The target was a DNA repair protein from Methanococcus, or possibly one domain of it.

Target sequence: MAVLDYLIIKYPDLRLKMSDSQKVRGYFANKYSSELMFHNHENKSFLYGYPKIQYKVIDKIPHLVGISEGAILLKETAVNEDSIDVDGKTYISKIEVINEKAEFGISKMNTYEFKVPWMPINQENFKKYADSDNFEKEELLKRILAGNILSMAKGFEHTVSERILSDLNLDEITVKFKNKNMVGFKGTFECNFSIPNYLGLGKSVSRGFGTVKKVN

Its binding site combined a helical surface with neighbouring loops and was rich in basic side chains. The starting partner was a minibinder of 72 residues.

Starting binder sequence: MRRRISREEAEEIVREYLAILDRFFKRGGDEDSPEYDRLFLMRGEFFLLLAGENEVPEDIYRAFLEFQRKYR

The binder's second helix lay across the target's Arg143, Leu150, Ser151 and Lys154, while its first helix met the loop bearing the target's Leu47 and Tyr48. Acidic binder residues paired with the target's Arg143, Arg163, Lys178, Lys203 and Arg207. All structures and binding effects here were computed, not measured, and may be mistaken. Each design was made from, and compared with, the best one so far, called the working design.

The first design carried E31D, R43Q and A51L, and its predicted affinity fell sharply. In the binder's loop, Asp31 lay near the like charge of the target's Glu42. Gln43 kept a hydrogen bond to the target's Ser151 but lacked the arginine's packing against that residue and Tyr48, while Leu51 touched the target's Leu150 as alanine had. The binder also shifted. Repulsion and lost packing may both have contributed.

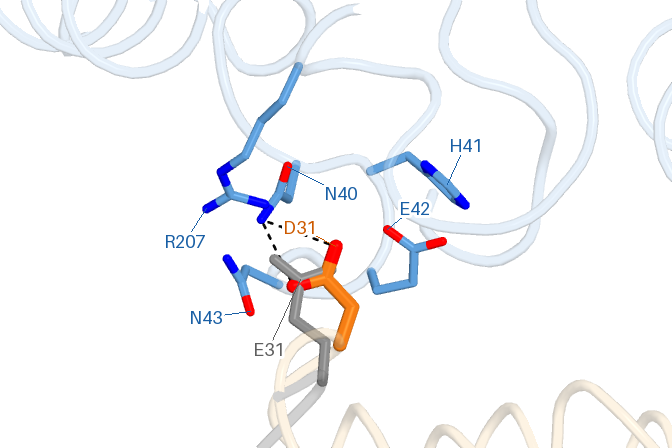
E31D near the target's Glu42 and Arg207, with the old side chain gray, the new one orange and target residues blue. These views use one predicted model apiece and draw its polar contacts as dashes; the text counts only contacts that most of the models share.

Introducing L18M and E31Y left predicted binding about where it was. Met18 rested on the target's Tyr48 just as leucine had. Tyr31, replacing a glutamate that only grazed the target, packed against its His41 and hydrogen-bonded with its Lys203 through the backbone, and the binder's Tyr36 also settled against Lys203. These added contacts brought no evident net benefit, and the working design was unchanged.

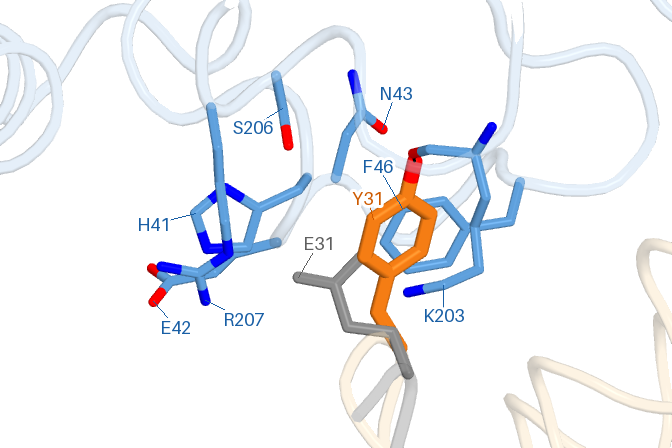
E31Y with the target's His41, Lys203 and Arg207.

For D37W with F40L, the computed result was a large loss of binding. No reliable complex emerged, so only the former contacts offered clues. The binder's Asp37 had formed a salt bridge with the target's Lys203, which tryptophan could not reproduce, and Phe40 had covered the target's Gly202 and Lys203, where leucine would offer a smaller, less flat surface.

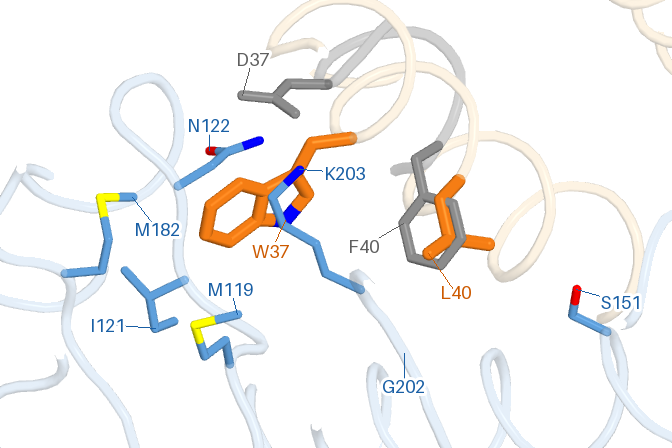
D37W and F40L with the target's Asn122, Gly202 and Lys203.

Following F40D and E45W, the binder was expected to hold the target far less tightly. Its placement was again uncertain. Aspartate put a charge where a nonpolar ring had packed, and tryptophan removed the carboxylate that had paired with the target's Arg143. Either mutation could have been costly.

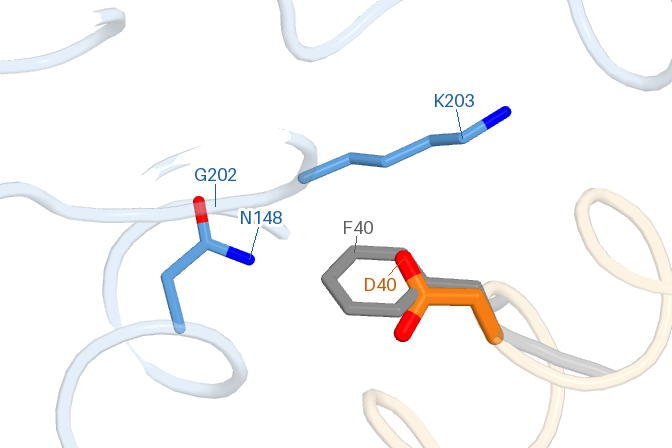
F40D near the target's Asn148, Gly202 and Lys203, with the variant laid onto the earlier design's pose.

Predicted affinity for the design with L21R and A51V dropped steeply. The binder's Leu21 had packed against the target's Tyr48, whereas Arg21 found no stable partner. Val51 reached the target's Val160 as well as Leu150, but the binder moved, its Leu18 left Tyr48, and its Glu45 and Glu55 lost contacts with the target's Arg143. In this setting, the wider disruption apparently outweighed the local gain.

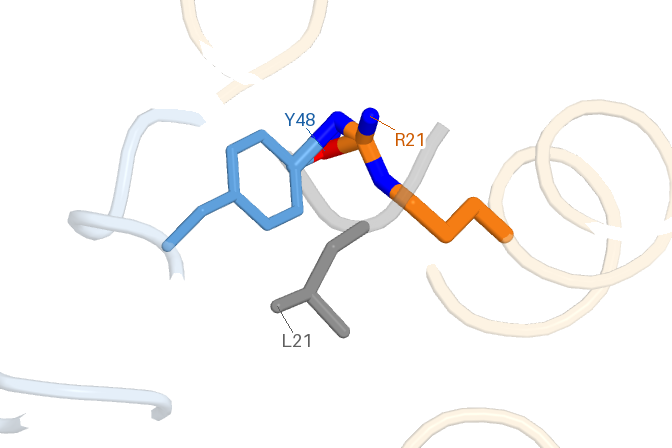
L21R and the target's Tyr48, with the old binder laid onto the new pose.

Together, R2Q, R43Q and L48W greatly weakened modelled binding. The complex could not be modelled with confidence. Gln2 should have relieved a close approach of like charges with the target's Arg143, but any benefit was hidden. Tryptophan may have been too bulky for the place where the binder's Leu48 had fitted against the target's Arg143 and Leu150, and the packing of the binder's Arg43 was also at risk.

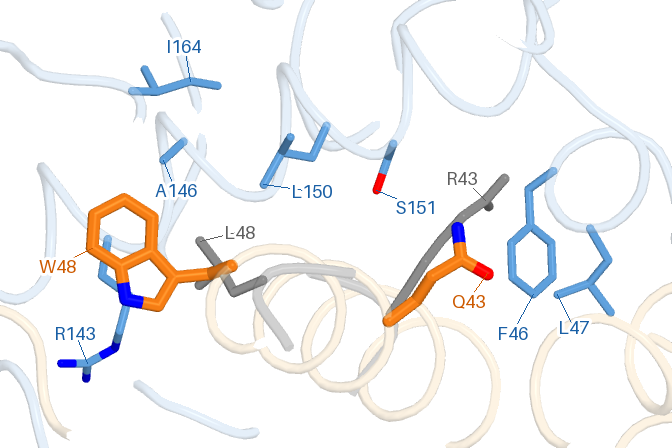
L48W and R43Q with the target's Arg143, Leu150 and Ser151.

The design combining A51M and E53Q fell far below the working design in predicted binding. Met51 spanned the target's Leu150 and Val160, a chemically reasonable match. However, the binder's Glu53 had formed salt bridges with the target's Arg143 and Arg163, and neutral Gln53 merely brushed Arg143. The binder's Glu55 also lost its backbone hydrogen bond to that arginine. The missing charge was the likelier cause, though it was not tested alone.

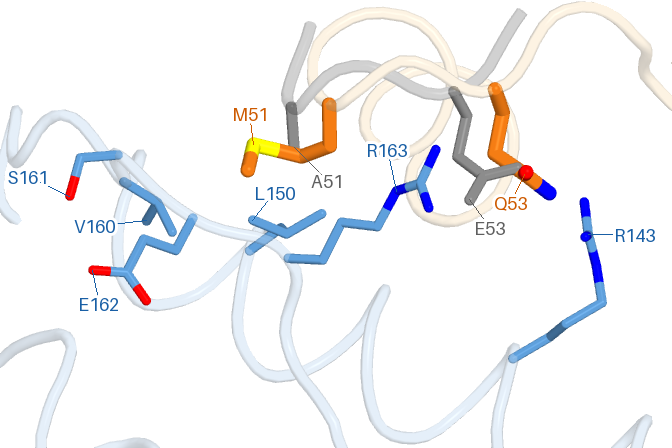
A51M and E53Q with the target's Arg143, Leu150, Val160 and Arg163.

With R38W, R43Y and E53K, the binder was predicted to bind much more weakly. No dependable pose was found. Tryptophan removed the charge that had paired with the target's Glu124, tyrosine put a rigid ring in place of a flexible side chain beside its Ser151, and lysine brought a positive charge to the position that had faced its Arg143 and Arg163.

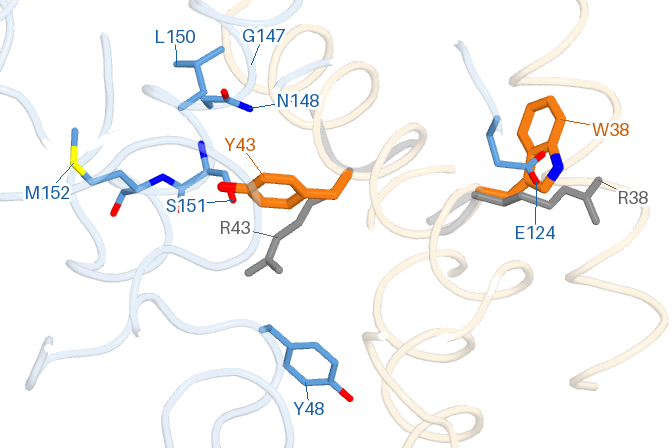
R43Y and R38W near the target's Tyr48, Glu124 and Ser151, with the variant laid onto the earlier design's pose.

Computed affinity went down markedly for D32E, F40D and E45W. The binder could not be placed reliably. Glu32 preserved the charge with which aspartate had engaged the target's Lys178 and Arg207. Because the other two mutations had already produced a large predicted loss without it, little could be learned about the longer acid, except that it did not rescue them.

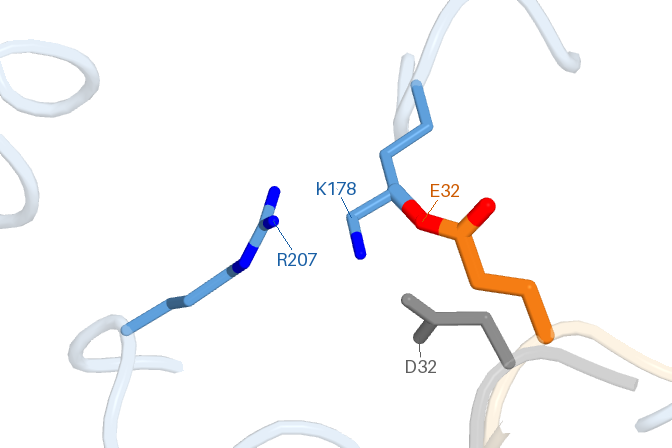
D32E with the target's Lys178 and Arg207.

The mutations L21A, F25I and E53K also reduced predicted binding severely. No trustworthy arrangement resulted. The first two trimmed binder side chains that had packed on the target's Tyr48 and Leu47, respectively, and the third again reversed a charge facing two target arginines. The share of each could not be separated.

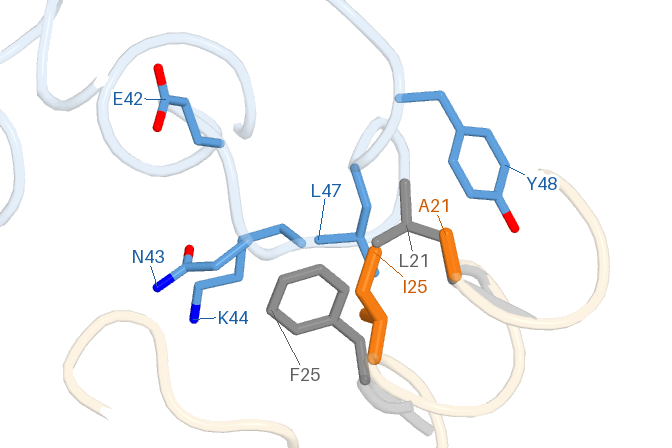
F25I and L21A near the target's Leu47 and Tyr48, with the variant laid onto the earlier design's pose.

When L18I was paired with Y36K, the outcome was a heavy loss in modelled binding. Ile18 packed on the target's Phe46 and Leu47 instead of Tyr48. Lys36, replacing a tyrosine at the fringe of the interface, hydrogen-bonded to the target's Asn43 but sat near its positively charged Lys203. The binder shifted, and although its Asp37 now touched the target's Glu124, its Asp32 lost the salt bridge to Arg207 and its Phe40 left Gly202 and Lys203. Repulsion may have helped drive this movement.

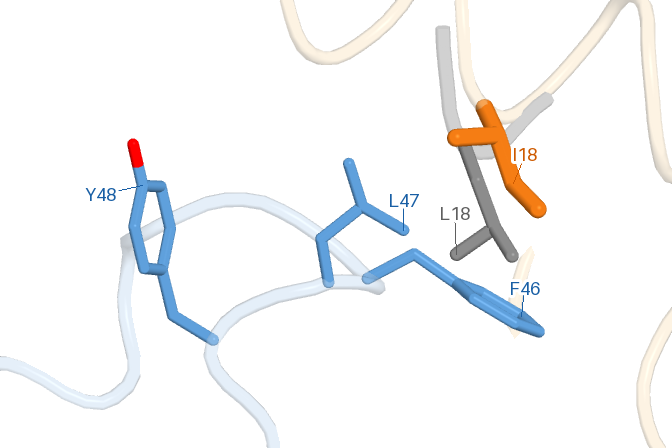
L18I with the target's Phe46, Leu47 and Tyr48.

After L18Y and P34E, the binder was expected to bind more tightly, and this became the working design. Tyr18 gave up leucine's packing on the target's Tyr48 and only skimmed its Lys154. Glu34, unlike the marginally involved proline, packed against the target's Gln123 and formed a salt bridge with its Lys180. The binder's Leu41 traded the target's Glu124 for the nonpolar Ile144, its Asp37 gained a backbone hydrogen bond to Asn122, and its Phe40 slipped off Lys203. The contacts pointed toward Glu34 and this repacking, although neither mutation was isolated.

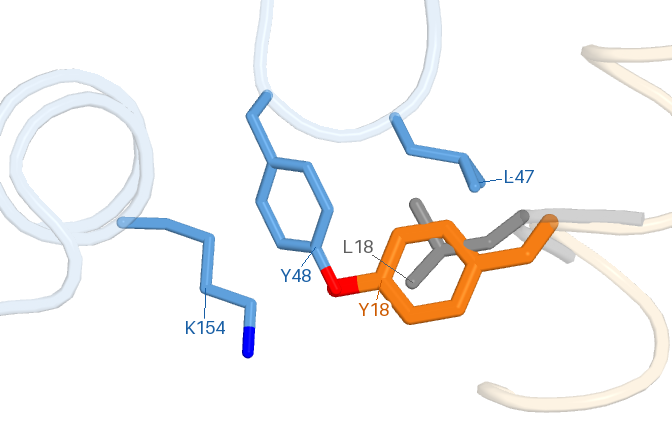
L18Y with the target's Leu47, Tyr48 and Lys154.

On this background, predicted affinity for L21A with R38L declined sharply. The binder's Leu21 no longer had a stable contact to lose. Leu38 still touched the target's Glu124 but could not form the arginine's salt bridge, and the binder's Glu34 now lay near that same acid, having left Lys180. The binder's Leu41 also left the target's Ile144, and new packing on the target's Phe46 did not compensate. Arg38 had plausibly been balancing the two neighbouring acids.

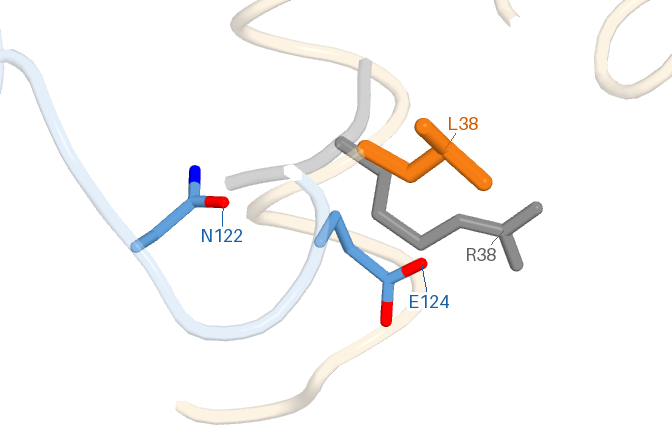
R38L with the target's Asn122 and Glu124.

The pair A19E and A51V strengthened predicted binding and was carried forward. Position 19 made no lasting target contact before or after. Where alanine had scarcely reached the target's Leu150, the branched Val51 packed on both Leu150 and Val160. The binder's Tyr18 settled on the target's Lys154, although its Glu45 lost packing against Arg143. Better nonpolar coverage was a plausible explanation, but similar coverage had appeared in earlier losing designs, so it evidently depended on the rest of the interface staying in place.

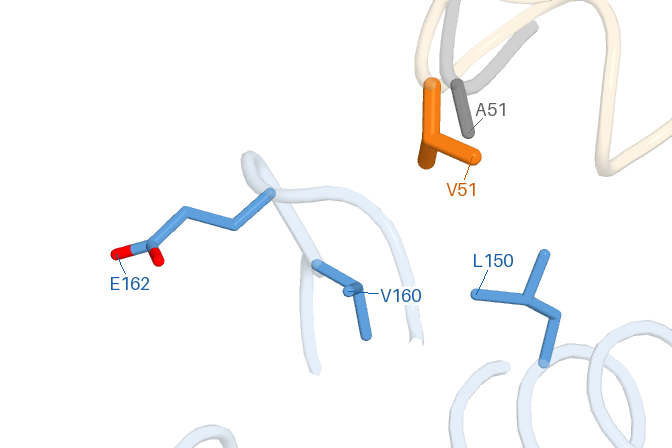
A51V with the target's Leu150 and Val160.

The design with Y17L, L21R and F47L showed a gain in computed binding and became the working design. Position 17 remained without a stable target contact. Arg21, which had found no partner on the starting background, now hydrogen-bonded to the backbone of the target's Leu47. The binder's own Leu47 kept the phenylalanine's contacts with the target's Leu150, Ser151 and Lys154. Elsewhere, the binder's Tyr18 reached the target's Tyr48 and its Asp32 engaged Phe177 and Lys203, while its Glu34 and Leu41 parted from Lys180 and Asn125, respectively. The smaller leucine may have allowed closer seating, but the gain belonged to the set.

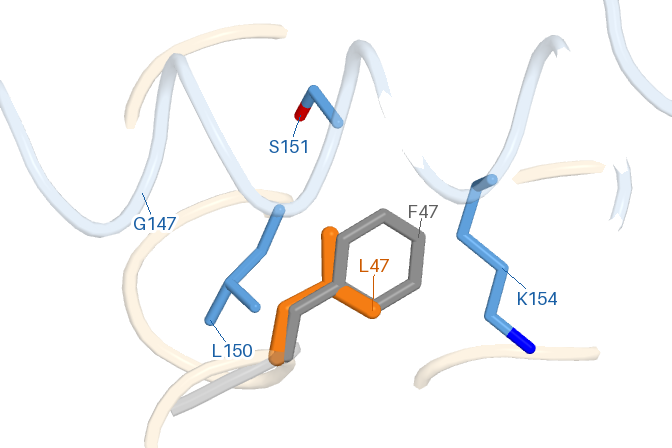
F47L with the target's Leu150, Ser151 and Lys154.

Following L41V and L47Y, the binder was predicted to bind less tightly, and both mutations were set aside. The shorter Val41 no longer packed on the target's Ile144. Tyr47 retained the target's Leu150 and Lys154 but lost Ser151, while the binder's Leu48 and Tyr18 withdrew from Leu150 and Tyr48, respectively. Too little reach at one position and a larger, more polar group at the other may have loosened the fit.

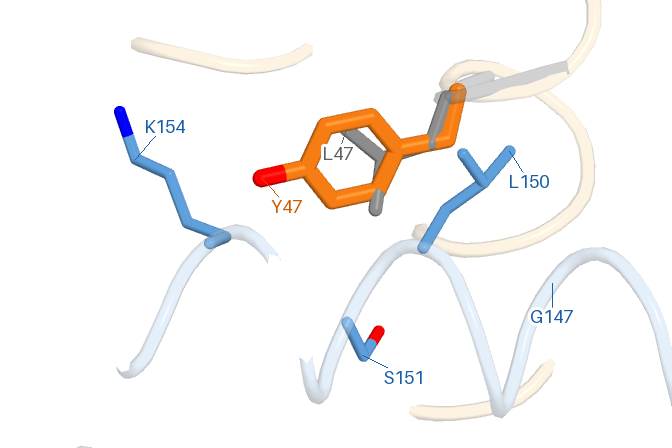
L47Y with the target's Leu150, Ser151 and Lys154.

The best design overall thus carried Y17L, L18Y, A19E, L21R, P34E, F47L and A51V. Its interface was modelled with confidence, and its predicted binding was far better than that of the starting binder.

Final binder sequence: MRRRISREEAEEIVRELYEIRDRFFKRGGDEDSEEYDRLFLMRGEFLLLLVGENEVPEDIYRAFLEFQRKYR

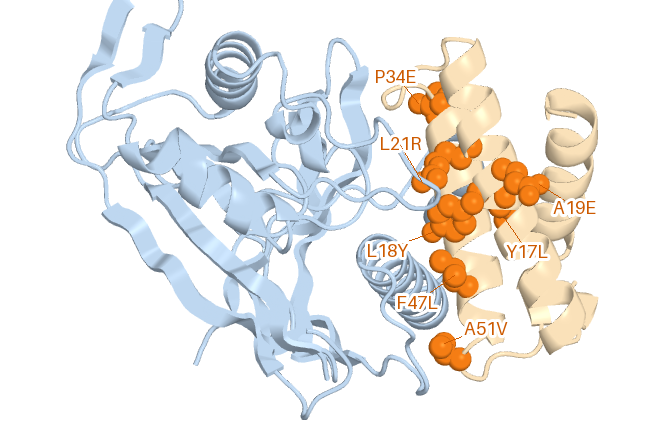
The whole final complex, with the target pale blue, the binder pale orange and the side chains that differ from the start as orange spheres.

For this target, the predictions favored nonpolar packing surrounded by complementary charges. The binder's Leu47, Leu48 and Val51 covered the target's Leu150, with Val51 extending to Val160. Its Leu41 reached the target's Ile144, and its Phe40 lay on Ser151 and Gly202. Acids suited binder positions 32 (facing the target's Lys178 and Arg207), 37 (Lys203), 45 (Arg143) and 53 (Arg143 and Arg163), while a positive charge suited position 38, opposite the target's Glu124. At the edges, the binder's Tyr18 packed on the target's Tyr48 and Lys154, its Arg21 bonded to the backbone of the target's Leu47, and its Glu34 engaged the target's Gln123.

The predictions disfavored designs that removed or reversed the paired charges, placed lysine at binder position 36, replaced Phe40 or Arg43, shortened Leu41, or introduced tyrosine at 47 or tryptophan at 48. Because mutations always came in groups, these preferences described combinations more securely than single residues.